Client: This site mixes acidic side chains with exposed leucines and isoleucines, mostly on helices. How does a nanobody cover the greasy patches without leaving the charges beside them unpaired?

Consultant: That is the problem posed by this target, a DUF3969 family protein from Bacilli. Every structure and outcome here comes from a structure prediction model, with no experimental check.

Client: Here are the sequences, numbered sequentially along each chain.

Target: MNNKQSLEKIILIKILGIVNALEENLITIEEAEKILFSPYTIELLKTKKVSNEVLDILILGTELEDVLSLIPDKLNDSLSEIKQLSFQLLKQKNKYEIDDKVLR

Starting nanobody: QVQLVESGGGLVQAGGSLRLSCAASGITSRPNTMAWYRQDPGKQRALVARIFLSLSTDYDDSVKGRFTISRDNAKNTVHLQMNSLKPEDTAVYYCNALVRLEGRDYWGQGTQVTVSS

Co-folded model of the target and the binder:
């Protein structure tokens, strides 16, 4: 059982929850940044050896405000891309591979 | 150290094409945005084209349909294909990369594009 794999699964599930909430207009991009899509969170996860594939999804999330501001017609495309990449990585994870309490 | 190195500039006749390239080295995080700016003498740098990590693009109106920006995320490189060049496209072109994790952007030294009539 790999603690890194369990952490990555939890992060991917959180990404999907945030993207769904953004799509339903239940939270703002600023809130999503405070929850997960921030430089602070990404640097913390680097110290925990999270894979570049997961980190790249988080980096993609950090540009959402720029997308909304500069090319708003592409915001939904960006959200969909984050979701699909997260699905792809989750499909690679073991269904019973959760033993990390990231949020404590 | 982070370096952005431009190449592909030069002298070309109106109607011709050039392909600018920019490679980013020493970067520890993938840039969010990569872009090309131009600078005319005595003026501030102006956006020509921008490409997001998602590959969405944003162009200045004067170059739409003639210029195409692209990037290779694996190599942290950005390209500007410049077609149907006009004398007014003559400028120094600068590569730019925004790295949100570092809270800053990086600039290349610039490459001269000269379009003769």
């Amino acid at each position: 059982m790999n603690n890194k794999q369990s952490l990555e699964k939890i992060i991917l599930i959180k990404i999907l929850g945030i993207v769904n909430a953004l799509e339903e207009n239940l939270i703002t991009i600023e809130e999503a940044e405070k929850i997960l899509f921030s430089p602070y969170t990404i640097e913390l996860l680097k110290t925990k050896k999270v894979s570049n594939e997961v980190l790249d999804i988080l980096i993609l999330g950090t540009e959402l405000e720029d997308v909304l501001s500069l090319i708003p017609d592409k915001l939904n495309d960006s959200l969909s891309e984050i979701k699909q990449l997260s699905f792809q990585l989750l499909k690679q994870k073991n269904k019973y591979e959760i033993d990390d309490k990231v949020l404590r | 150290q982070v370096q952005l190195v431009e190449s592909g500039g030069g002298l070309v006749q109106a109607g011709g094409s050039l392909r600018l390239s920019c490679a980013a080295s020493g970067i520890t995080s993938r840039p969010n945005t990569m872009a090309w700016y131009r600078q005319d003498p005595g003026k501030q740098r102006a956006l020509v084209a921008r490409i997001f990590l998602s590959l969405s693009t944003d162009y200045d109106d004067s170059v739409k349909g003639r210029f195409t920006i692209s990037r290779d995320n694996a190599k942290n490189t950005v390209h500007l294909q410049m077609n149907s060049l006009k004398p007014e496209d003559t400028a120094v072109y600068y590569c730019n990369a925004l790295v949100r994790l570092e809270g800053r952007d990086y600039w290349g030294q610039g490459t001269q594009v000269t379009v003769s009539s």

Each round modifies the parent sequence, the best design so far. What about N32L with L98K?

Consultant: The binder's N32, in CDR1, hydrogen bonds to the target's T62, while L98 in CDR3 grazes the target's D66. The pair scores far below the parent, with no reliable pose. Leucine cannot keep that hydrogen bond, but either substitution could be responsible.

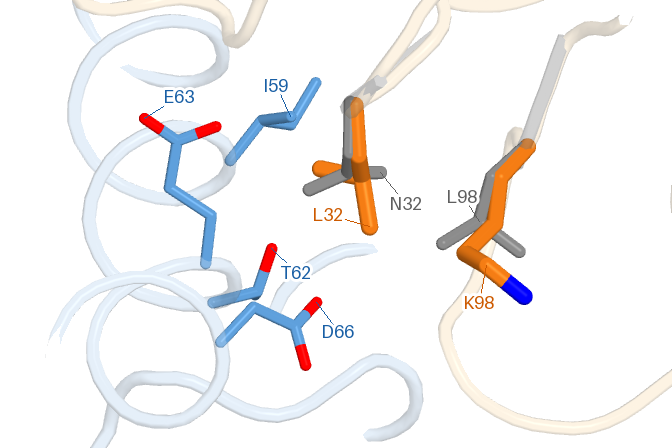
N32L and L98K overlaid on the parent pose near I59, T62, E63 and D66, with old side chains gray, new ones orange and target residues blue. Each close-up shows one of several predicted models, with close polar atoms joined by dashes; the text goes by what most predictions agree on, which may be fewer bonds.

Client: And N32S with L53V?

Consultant: Besides N32, this changes L53 in CDR2, which rests against the target's I59 and L60 and bonds through its backbone to E63. The calculation strongly disfavors it and finds no convincing arrangement. Both shorter side chains may fall short of their partners.

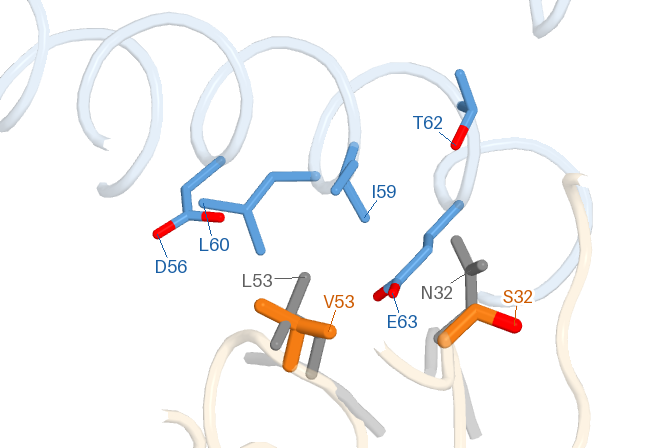
N32S and L53V beside target D56, I59, L60, T62 and E63.

Client: What does S54A do?

Consultant: S54 in CDR2 hydrogen bonds to the target's E63 through both backbone and side chain. Alanine is superior by the score and joins the parent sequence. It keeps the backbone bond and contacts the target's S78, so the hydroxyl may not repay the cost of shedding its water.

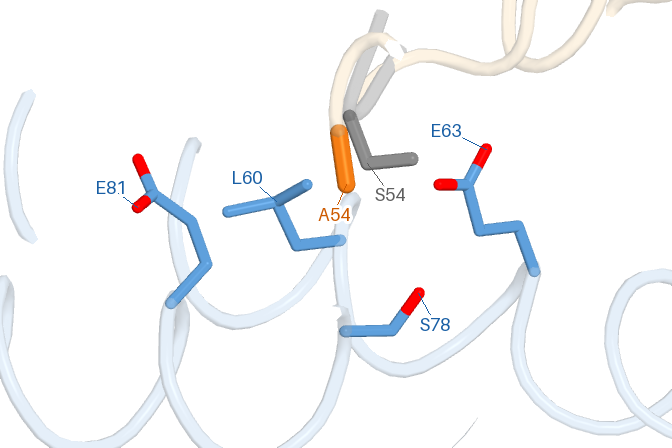
S54A with target L60, E63, S78 and E81.

Client: How about F52I with A54L?

Consultant: F52 in CDR2 lies across the target's E63, D66, V67, L70 and I71, and A54 touches E63 and S78. Together the substitutions are expected to reduce affinity sharply, and the placement becomes uncertain. Losing the broad ring or crowding position 54 could explain it.

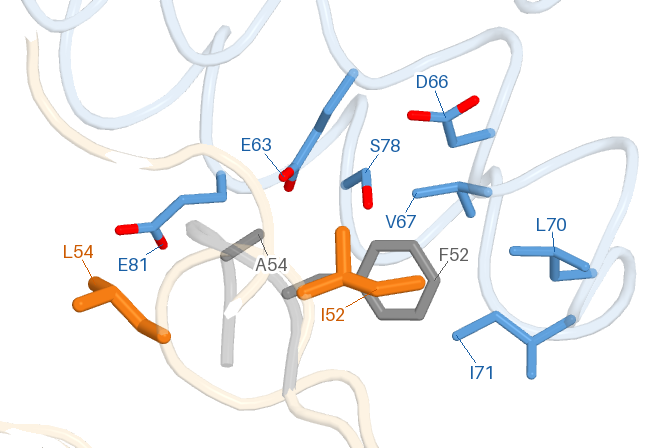
F52I and A54L overlaid on the parent pose near target E63, D66, V67, L70, I71 and S78.

Client: S29N with L53S?

Consultant: In this parent, S29 in CDR1 only brushes the target's K46, and L53 covers I59 and L60. The variant is inferior by the score. N29 bonds to K46 and S53 keeps the backbone bond to E63, but the hydrophobic packing goes, as does a bond from N32 to the target's I59 backbone. The lost packing is a plausible, unisolated cause.

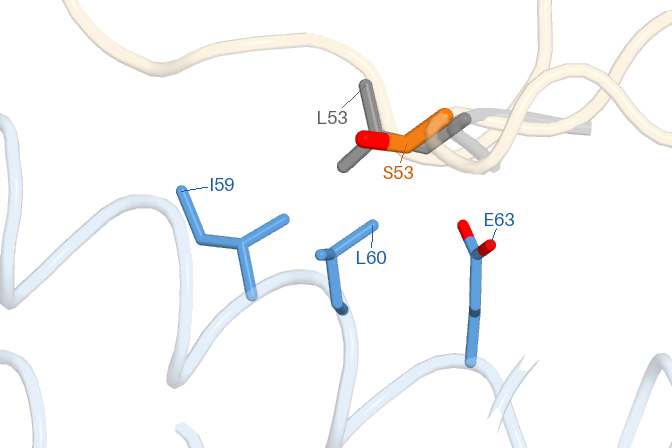
L53S beside target I59, L60 and E63.

Client: What happens with S56M?

Consultant: The binder's S56, in CDR2, leans on the target's K74. Methionine scores below it, despite reaching V67, I71 and S78 as well. The contacts do not explain why.

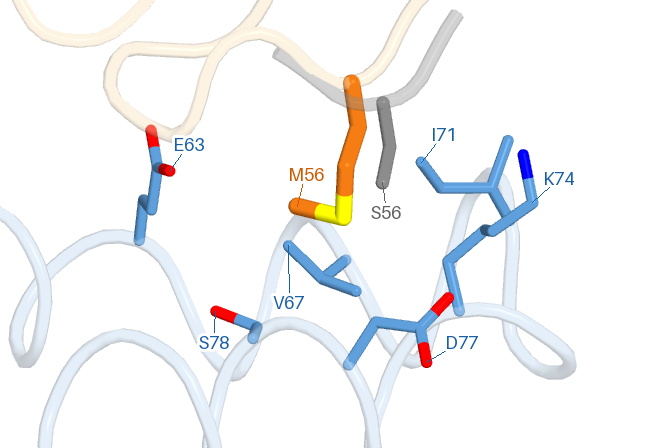
S56M among target V67, I71, K74 and S78.

Client: And S56G?

Consultant: This removes the side chain that meets K74. The score is essentially unchanged, and the parent keeps serine. Glycine just skims the target's I71 and K74, while the binder's R100 gains a bond to the T62 backbone. Serine's contact seems to contribute little.

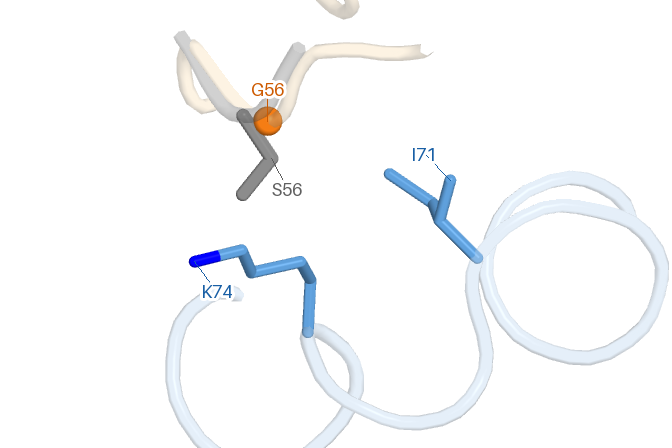
S56G near target I71 and K74.

Client: What of F52H with R100V?

Consultant: F52 covers the patch around the target's V67, and R100 in CDR3 lies against T62 and forms a salt bridge with D66. The combination is far inferior by the score, without a trustworthy pose. A more polar ring and a missing charge are both suspects.

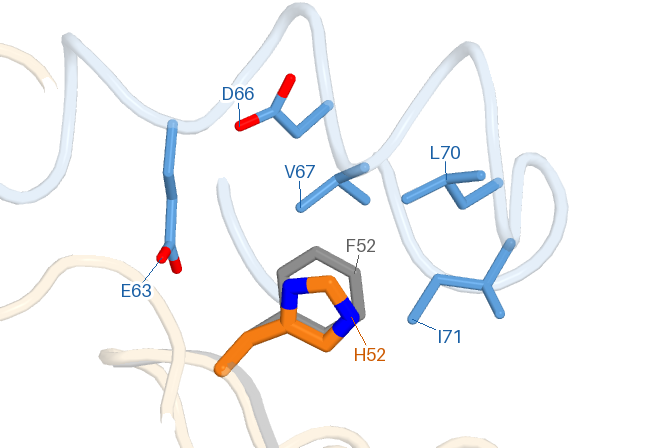
F52H overlaid on the parent pose near target E63, D66, V67, L70 and I71.

Client: How does L53M fare?

Consultant: Leucine contacts the target's I59 and L60, with its backbone bonded to E63. The calculation favors methionine, which is carried forward. It keeps those contacts and extends to the target's D56, and R100 bonds to the T62 backbone. A longer, flexible hydrophobic chain probably fits this surface better.

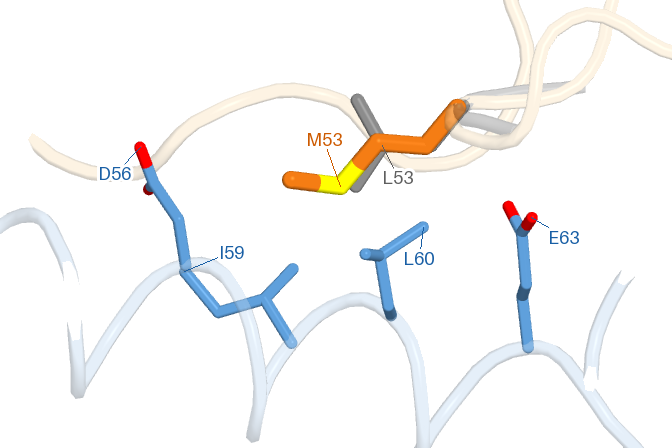
L53M against target D56, I59, L60 and E63.

Client: What about N32S alone?

Consultant: N32 now bonds to the target's T62 and the I59 backbone. Serine is expected to reduce affinity greatly. It loses both bonds and scarcely reaches E63. Elsewhere, the binder's R50 meets L70, and L101 trades I59 for P39. Asparagine's amide seems to hold the interface in register, and its loss may suffice to explain the earlier result with L53V.

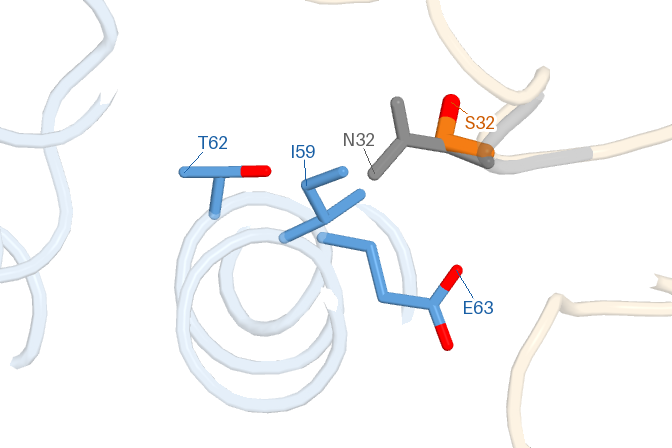
N32S near target I59, T62 and E63.

Client: And N32K?

Consultant: It replaces the same amide, bonded to I59 and T62. Lysine scores far below the parent and yields no dependable pose. Despite the acids nearby, this spot appears to need asparagine's length and bonding geometry, which leucine and serine also lack.

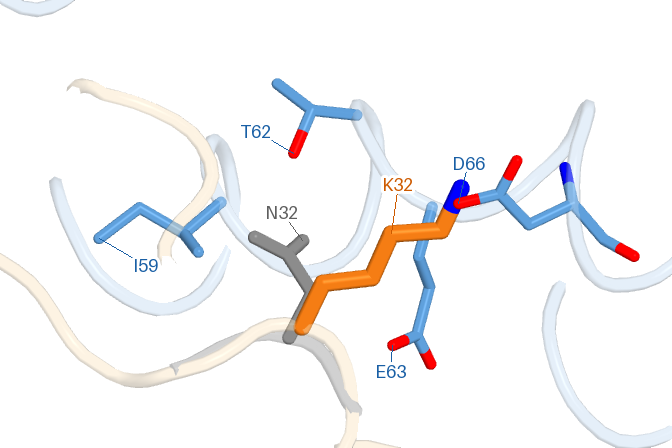
N32K overlaid on the parent pose near target I59, T62, E63 and D66.

Client: What does L101E do?

Consultant: L101 in CDR3 sits against the target's I42 and I59. Glutamate is disfavored by the calculation. It still touches I42 and forms a salt bridge with K46, but leaves I59 and approaches E43. Repulsion and lost hydrophobic contact likely outweigh the new bridge.

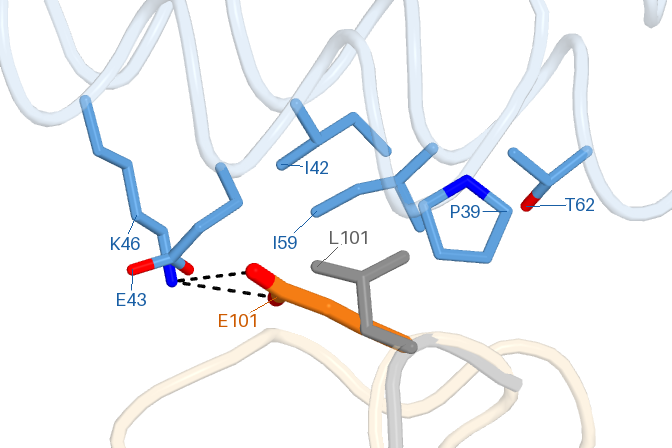
L101E among target I42, E43, K46 and I59.

Client: R100K with L101V?

Consultant: R100 packs against the target's T62, bonds to its backbone and pairs with D66, while L101 covers I42 and I59. This variant is expected to enhance affinity and becomes the parent sequence. K100 keeps the bond and the bridge, and V101 adds E43 to leucine's contacts. Smaller residues of similar chemistry may fit more easily, though neither can be credited alone.

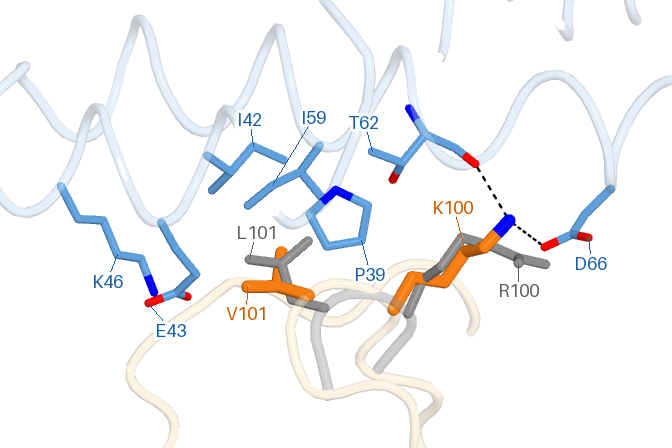
R100K and L101V with target I42, E43, I59, T62 and D66.

Client: How about R30W?

Consultant: R30 in CDR1 lies along the target's D56 and forms a salt bridge with it. Tryptophan is inferior by the score. It still touches D56, but the bridge disappears and N32 loses contact with E63. The positive charge probably matters here.

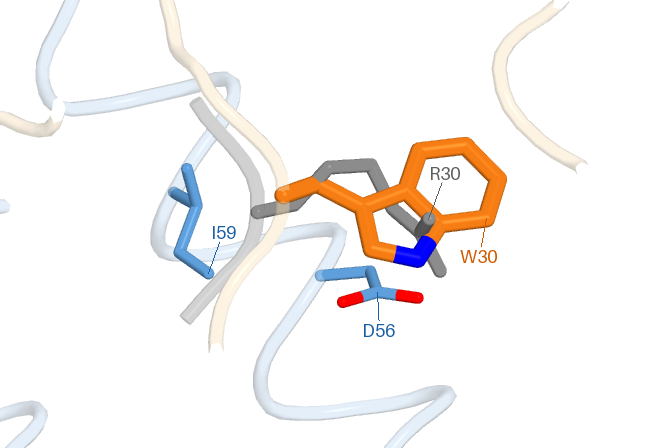
R30W beside target D56 and I59.

Client: F52R with S56F?

Consultant: F52 spans the target's V67, L70 and I71, and the binder's S56 touches K74. The calculation heavily disfavors the pair and cannot place it with confidence. Charge on a hydrophobic patch may be costly, as may bulk at position 56.

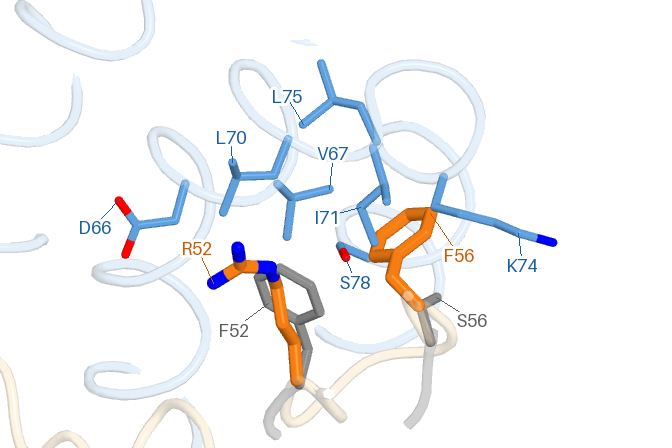
F52R and S56F overlaid on the parent pose near target D66, V67, L70, I71 and K74.

Client: And S29G?

Consultant: In the current parent, S29 hydrogen bonds to the target's K46. Glycine scores about level, so serine stays. G29 only grazes I59, and V101 loses its contact there. The bond to K46 looks dispensable.

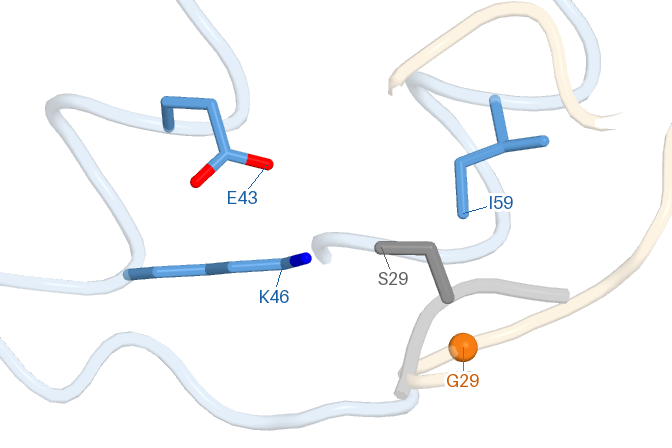
S29G near target E43, K46 and I59.

Client: What about K100S?

Consultant: K100 bonds to the target's T62 backbone and pairs with D66. Serine is expected to reduce affinity. It bonds to T62 but leaves D66 without that salt bridge, the likely reason.

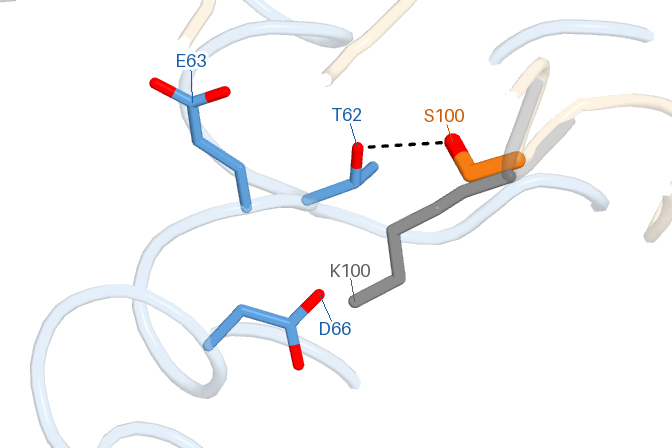
K100S with target T62, E63 and D66.

Client: Which design comes out best overall?

Consultant: The one carrying L53M, S54A, R100K and L101V. It scores far above the start, with a confidently predicted interface.

Final nanobody: QVQLVESGGGLVQAGGSLRLSCAASGITSRPNTMAWYRQDPGKQRALVARIFMALSTDYDDSVKGRFTISRDNAKNTVHLQMNSLKPEDTAVYYCNALVKVEGRDYWGQGTQVTVSS

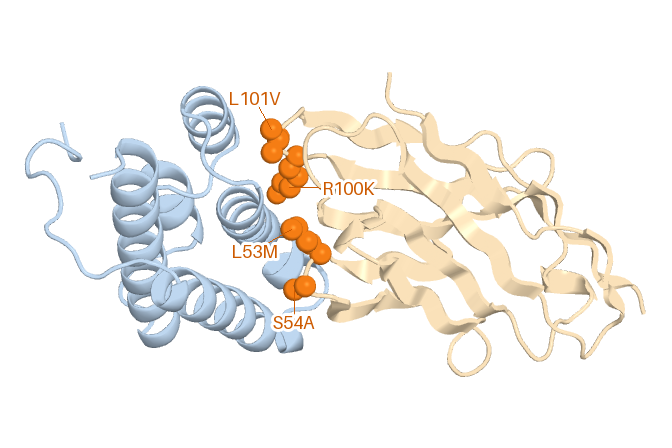
The final complex, with the target pale blue, the binder pale orange and side chains that differ from the start as orange spheres.

Client: So what does this target want from a binder?

Consultant: The predictions favor asparagine at binder position 32, bonding to T62 and the I59 backbone, and positive charges at 30 and 100, facing the target's D56 and D66. They favor hydrophobic cover between them: methionine at 53 over I59 and L60, and a residue such as valine at 101 on I42 and I59. Alanine suits 54, with the backbones of 53 and 54 bonding to E63. Phenylalanine at 52 looks worth keeping over V67, L70 and I71, although it is only ever replaced alongside another substitution. Positions 29 and 56 tolerate glycine. The predictions argue against replacing N32, removing either salt bridge, adding bulk at 56 or putting an acid at 101, beside the target's E43.